# Designing a minibinder against an ASCH domain-containing protein

Target, an ASCH domain-containing protein: MNVILSIRPKYAQLILSGVKKYEFRKSIFSNRYIYEVYVYATSPIKKIVGVFNIGNIVKASPNELWNQFGHLSGLNEAEFFDYFHDTQIGFAIEIKNIETFDAPIDPMEQIPGFNPPQSFCYLKYSLVPECISIAGYINPGISLSGLLHDHQSVEGGLPADRPAP

Starting minibinder: MSEEERRRDREEARAFYEEWARENGGLAERQGLSPADARRMFRAAMHLRYGFSPRRFERFVREQGLEEEYSAEALLAALRQ

Backbone model:
């Protein structure tokens, strides 16, 4: 199982450069078998710009997350606590093996029925250079839009319409 | 490329640099960034904004005479604000 993760361009650059080693979220995907995380840089970019693997996922209070990982996240303290202002428990996702796509992928062109997720959505196949050749690998009879509808924004459906910092 | 086109490109690149520095102010201190980190960040930002490959970025810097302005040390200094 793969994930498309929405990230604001400001923080996407930090991921692509390797400066941002941890991504914070209020909610996380419940599936523990995530292989690839695609970085969807939100407006005005609106492209999939890279891919990484998940290292550790740490569930803790905002204070604990900030003390442990704040200096590896690319955020300032005000940004972090503003994001978590209404939250008692959060998640830190370790970013490993970041790869930048030389040619960004337009998900509107490559994924039929794609709607940009508020936070993230699932994807049952790979978008790596041969991704089209394996598109039928998981379930060749089901459209990509059908695969995306069931998983989009379940835990990310909170009132914030922006991706986490 | 004409001299006028080069001048416009430099002006746009300068505006982008200033915005990038504002958006990321203080990051170098908060994370203890090296000069190499700062340069990788700026290159990633240029890639996102303009689609520059690393090779195309280095050529742009050279052709526009921006080696000092886009040096790792200068970019790190910009992130210390």
């Amino acid at each position: 199982m793969n994930v498309i993760l929405s990230i604001r361009p400001k923080y996407a650059q930090l991921i692509l450069s390797g400066v941002k080693k941890y991504e914070f979220r209020k909610s996380i995907f419940s599936n523990r078998y995530i292989y690839e995380v695609y970085v969807y840089a939100t407006s005005p970019i609106k492209k999939i710009v890279g891919v990484f693997n998940i290292g550790n996922i740490v569930k803790a209070s905002p204070n604990e997350l900030w003390n442990q990982f704040g200096h590896l996240s690319g955020l300032n303290e005000a940004e972090f606590f503003d994001y978590f202002h209404d939250t008692q428990i959060g998640f830190a996702i370790e970013i490993k093996n970041i790869e930048t796509f030389d040619a960004p992928i337009d998900p509107m062109e490559q994924i039929p029925g794609f709607n940009p997720p508020q936070s993230f959505c699932y994807l049952k196949y790979s978008l790596v250079p041969e991704c089209i050749s394996i598109a039928g690998y998981i379930n060749p009879g089901i459209s990509l839009s059908g695969l995306l509808h069931d998983h989009q924004s379940v835990e990310g459906g909170l009132p914030a319409d922006r991706p986490a910092p | 490329m004409s001299e006028e086109e080069r001048r416009r490109d430099r002006e746009e690149a300068r505006a982008f640099y200033e915005e990038w520095a504002r958006e990321n102010g203080g990051l170098a201190e908060r994370q203890g960034l090296s000069p190499a980190d700062a340069r990788r960040m700026f290159r990633a930002a240029m890639h996102l904004r303009y689609g520059f490959s690393p090779r195309r970025f280095e050529r742009f810097v050279r052709e526009q005479g921006l080696e000092e302005e886009y040096s790792a040390e200068a970019l790190l200094a910009a992130l210390r604000q």

Nothing was measured in the laboratory: all structures and effects on binding are computed predictions.

## Helices 2 and 3 of the binder

The first design combined R30A, D37F and H47L, and predicted binding went down sharply. In the starting binder, which served as the reference, R30 on helix 2 hydrogen-bonded to the backbone of target L75 and rested against target N76. On helix 3, D37 grazed target V19, while H47 lay against target T100 and D102 and bonded to the backbone of target F101. The variant could not be placed reliably on the target. Alanine and leucine side chains cannot form hydrogen bonds, a plausible cause, although no single swap could be blamed.

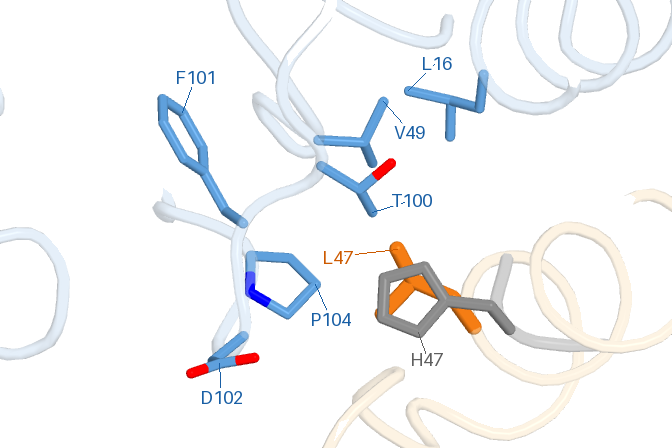
The H47L swap, with the old side chain in gray, the new one in orange and target residues, including T100, F101 and D102, in blue. Throughout, dashed lines are the polar contacts of just the one model drawn; the discussion ignores those that don't recur across predictions.

Binding with A44R was predicted to worsen greatly. Binder A44, on helix 3, had sat against Q13 in a helix of the target, and with arginine no dependable complex emerged. Alanine lets helices approach closely, so the long, charged replacement probably lacked room.

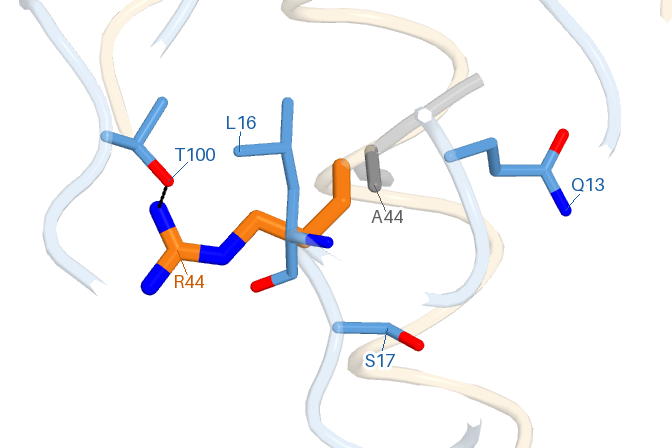
The A44R swap beside target Q13, L16, S17 and T100.

With L27I, the binder was expected to hold the target more avidly, and this design became the reference. Before and after, position 27 on helix 2 contacted target L14 and G74, so the contacts alone did not explain the gain. Isoleucine is similarly hydrophobic but branches nearer the backbone, a shape that may have fitted better against a leucine and a glycine.

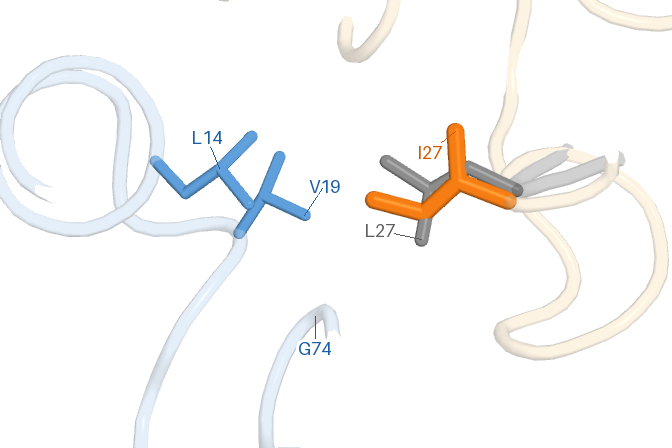
The L27I swap, superposed, with target L14, V19 and G74.

Introduced into this reference, I27K was a major setback for predicted binding. Where isoleucine had covered target L14 and G74, lysine gave no credible bound arrangement. Burying a charge against a nonpolar patch is costly, which would explain why leucine and isoleucine were both accommodated and lysine was not.

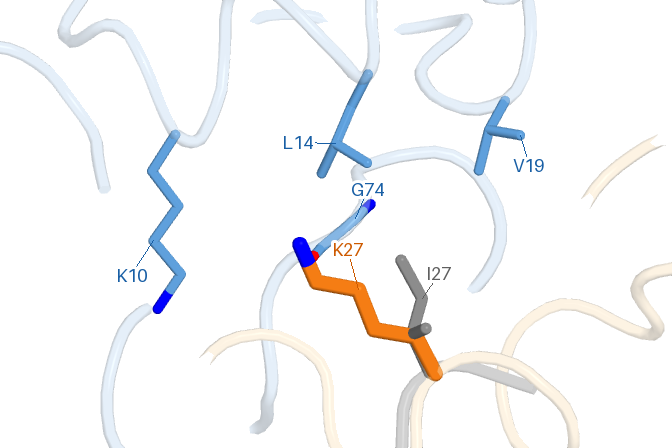
The I27K swap, superposed, with target K10, L14, V19 and G74.

Grafting A44L onto the reference greatly loosened its modelled grip. Leucine reached target L16, S17 and T100 in place of alanine's contact with target Q13, yet touching more residues did not help. Since both a charged and a hydrophobic replacement fared badly, size was the likely problem at binder position 44.

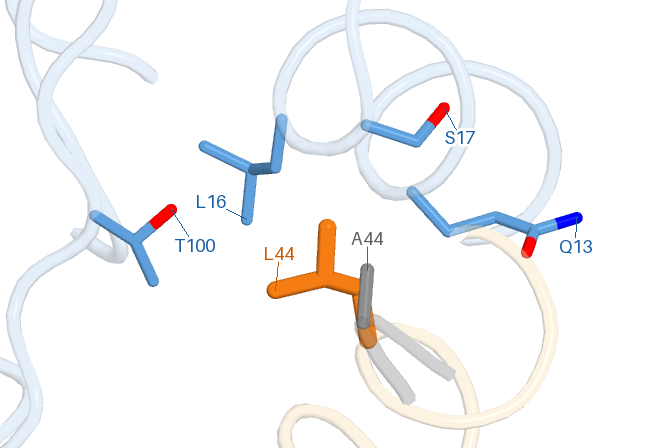
The A44L swap among target Q13, L16, S17 and T100.

## The target loop around L75

The next design carried R30H, and predicted binding stayed about where it was. Histidine gave up arginine's hydrogen bond to the backbone of target L75 and its contact with target N76, settling against target W66 instead. Binder D37 also made fuller contact with target V19. These gains may have offset the losses, and the reference kept R30.

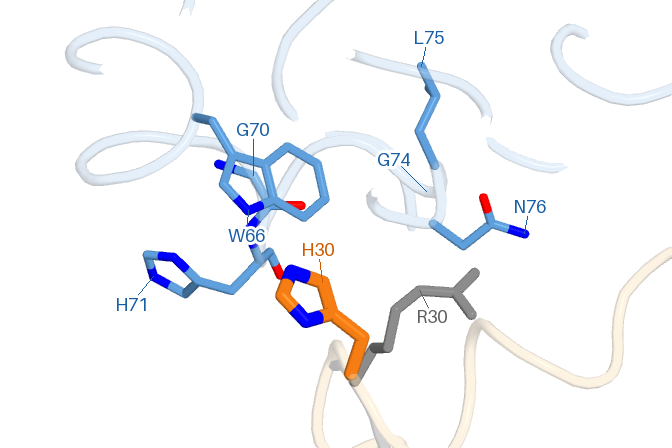
The R30H swap near target W66, L75 and N76.

Computed binding with D9Y, I27L and R30N together worsened markedly. On helix 1, D9 had touched target L144, whereas tyrosine found no lasting partner. Binder L27 still met target L14 and G74, but the shorter N30 lost the bond to target L75 and only brushed target N76. The binder shifted, and its Q31 lost hydrogen bonds to the backbone of target V19 and H71, along with contact with target L72. Undoing the favorable isoleucine probably contributed, but the share of each swap was unresolved.

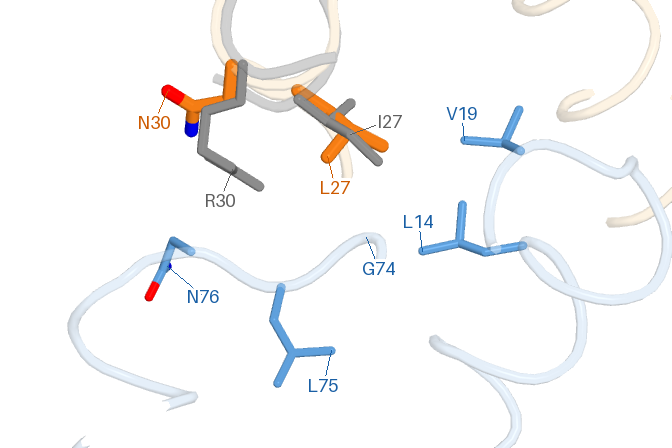
The I27L and R30N swaps with target L14, V19, G74, L75 and N76.

## The binder loop after helix 3

With F52L, the binder was predicted to bind more avidly, and the swap joined I27 in the reference. Phenylalanine in this loop had made no consistent contact, while leucine lay against target L147. The smaller, more flexible side chain may have settled more easily on that hydrophobic partner.

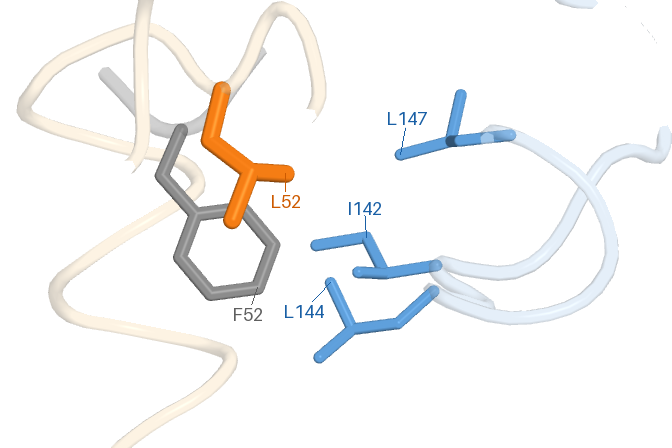
The F52L swap with target I142, L144 and L147.

Introduced together, E23Q, H47Q and S53T were an improvement for predicted binding, and all three were carried forward. On helix 1, Q23 leaned on target K10, where E23 had made a backbone hydrogen bond. Binder Q47 lost histidine's bond to target F101 and only skimmed target T100 to D102. In the loop, T53 gained a contact with target D102 that serine had lacked, perhaps through its extra methyl group.

Elsewhere, binder L48 gained target P9 and I45 while leaving target A12, and binder N24 and A44 lost their respective hydrogen bond and contact with target Q13. The benefit could not be assigned to any one swap.

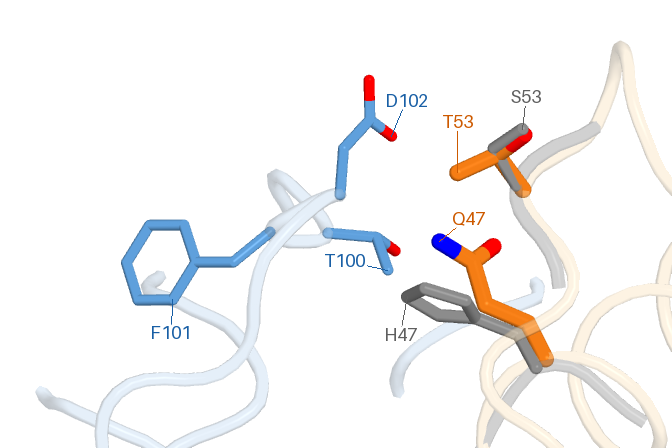
The H47Q and S53T swaps beside target T100, F101 and D102.

## The target helix around Q13 and its flanks

Grafting W20H, R40N and L48F onto the new reference loosened its predicted grip considerably. On helix 1, histidine did not reproduce the hydrogen bond from W20 to target Q13. On helix 3, N40 touched target S17 more fully than arginine had, and F48 added target A12 and L16 to leucine's partners, target P9, Q13, I45 and V49. However, the binder moved, and its M41, A44 and A45 parted from target S17, L16 and Q13, respectively. The larger ring may have levered helix 3 away, though the lost hydrogen bond could also have mattered.

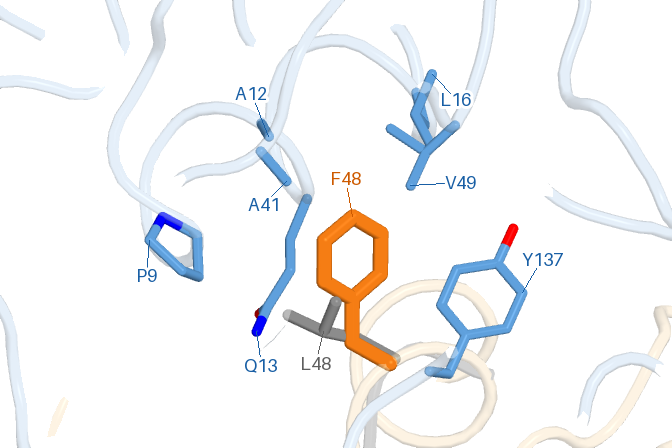
The L48F swap, superposed, with target P9, A12, Q13, L16 and V49.

When L48W was made alone, predicted binding went down steeply, and no trustworthy complex was found. Leucine had occupied a largely hydrophobic site formed by target P9, Q13, I45 and V49. Tryptophan is hydrophobic too, so its bulk and rigid shape were the probable obstacles.

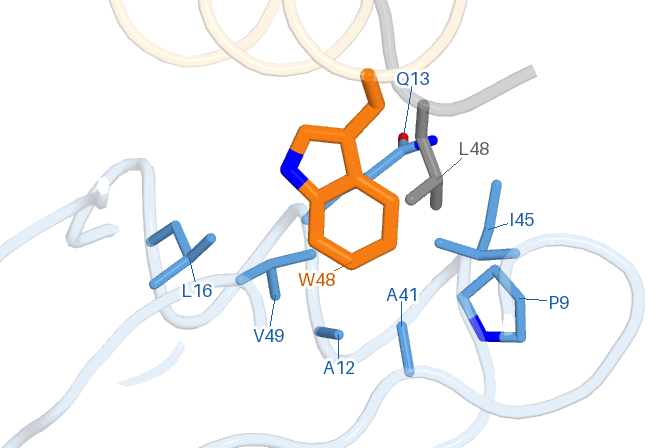
The L48W swap among target P9, Q13, I45 and V49.

Binding with M41D, A44D and P54A worsened severely in the prediction, leaving the binder without a well-defined position. On helix 3, M41 had covered target L14, S17 and V19, and A44 had fitted against target L16 and S17. Binder P54, on helix 4, had only just reached target D102. Two carboxylates in a snug, mostly nonpolar contact were the likeliest cause, although removing proline could also have altered the backbone.

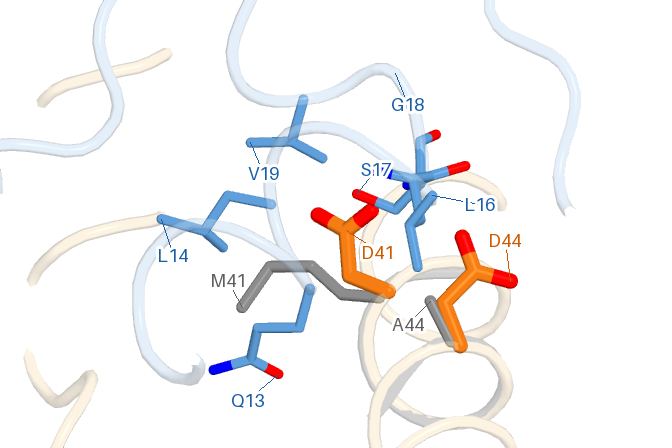
The M41D and A44D swaps, superposed, with target L14, L16, S17 and V19.

With D37M, R40S and T53A, the binder was expected to bind far less avidly. Its positions 37 and 40 remained at the fringe of target V19 and S17, respectively, while alanine lost threonine's contact with target D102. The binder shifted, and its M41 separated from target S17. Trimming the loop contact may have mattered, but the helix 3 swaps could not be ruled out.

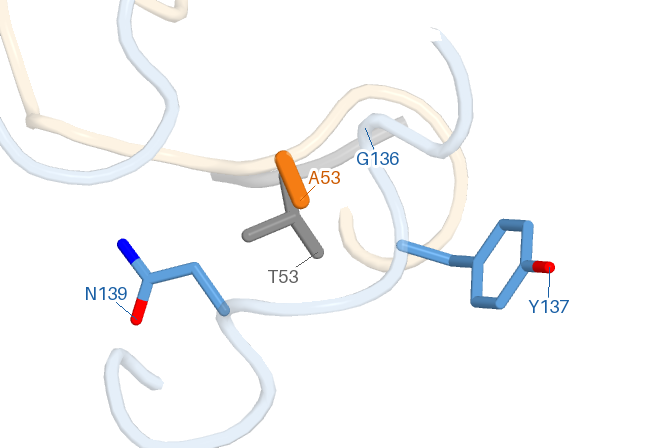
The T53A swap, superposed, with target G136, Y137 and N139.

Introduced on its own, R40F was a large setback for modelled binding and yielded no reliable placement. Binder R40 had bonded to the backbone of target S17 in the starting design but made only glancing contact in the reference, so the contacts did not explain a loss this large. The position may favor a polar, well-solvated side chain over an aromatic ring.

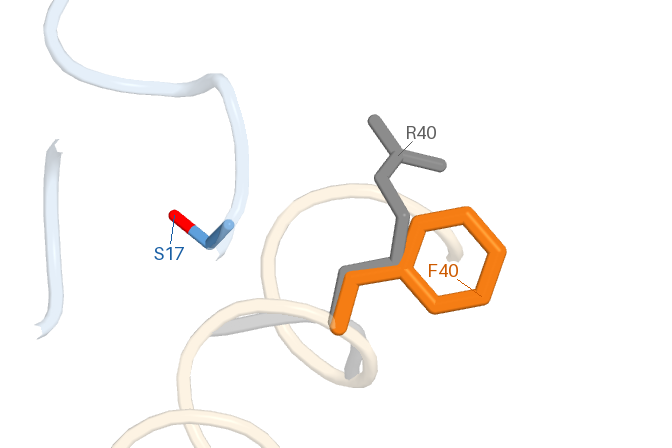
The R40F swap, superposed, beside target S17.

Grafting Q31E, L33V and T53V onto the reference greatly weakened its computed grip, and the bound arrangement became uncertain. On helix 2, Q31 had hydrogen-bonded to the backbone of target V19, H71 and G74 while nestling against target H71 and L72. In the binder's loops, L33 had contacted target V19 and T53 target D102. Glutamate lacks glutamine's amide hydrogens and cannot donate bonds to backbone carbonyls, which made Q31E a reasonable suspect, though neither valine was tested separately.

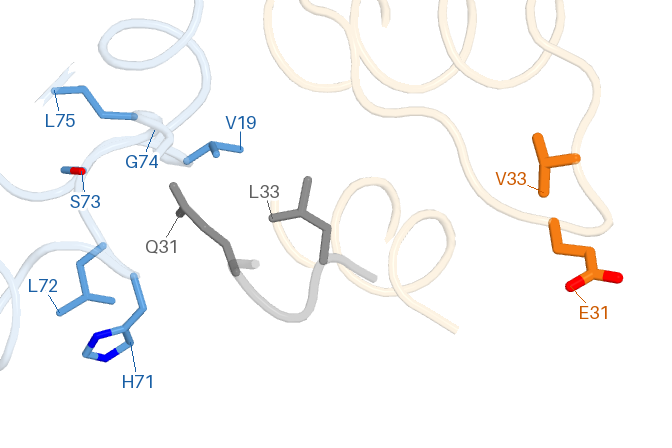
The Q31E and L33V swaps, superposed, with target V19, H71, L72 and G74.

## What the target wants from a binder

The best design carried E23Q, L27I, H47Q, F52L and S53T. It had a confidently modelled interface and was predicted to bind far better than the starting minibinder.

Its sequence: MSEEERRRDREEARAFYEEWARQNGGIAERQGLSPADARRMFRAAMQLRYGLTPRRFERFVREQGLEEEYSAEALLAALRQ

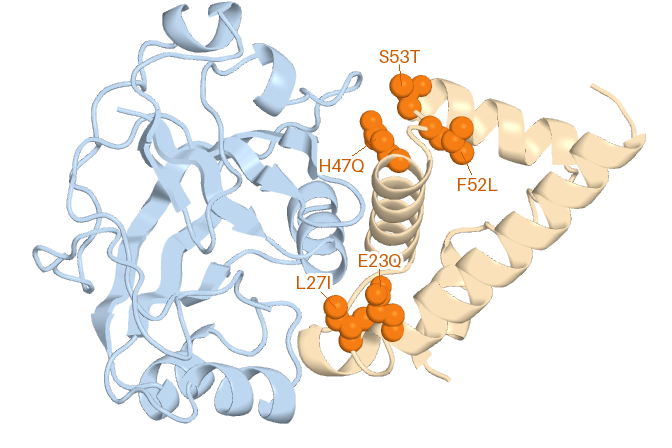
The whole final complex, with the target in pale blue, the binder in pale orange and side chains that differ from the start as orange spheres.

The predictions favored a closely fitted hydrophobic center. Binder I27, L33 and M41 covered the patch around target L14 and V19, with isoleucine preferred to leucine at 27. Small alanines at binder 44 and 45 lay against the target helix, and leucine at 48 suited the site between target P9, Q13, I45 and V49.

Around that center, the favored designs kept hydrogen bonds from binder W20 to target Q13, and from binder R30 and Q31 to the backbone of target loops, although histidine served about as well at 30. Leucine was preferred to phenylalanine at binder 52, even though its contact with target L147 was not among those of the final interface. Binder Q23, Q47 and T53 were supported only as a set.

The predictions argued against bulky side chains at binder 44, tryptophan at 48, lysine at 27 and phenylalanine at 40. Less directly, the combined swaps also cautioned against acidic residues at 31, 41 and 44. Extra contacts were no guarantee of better predicted binding, and near the center, shape appeared to matter more than reach.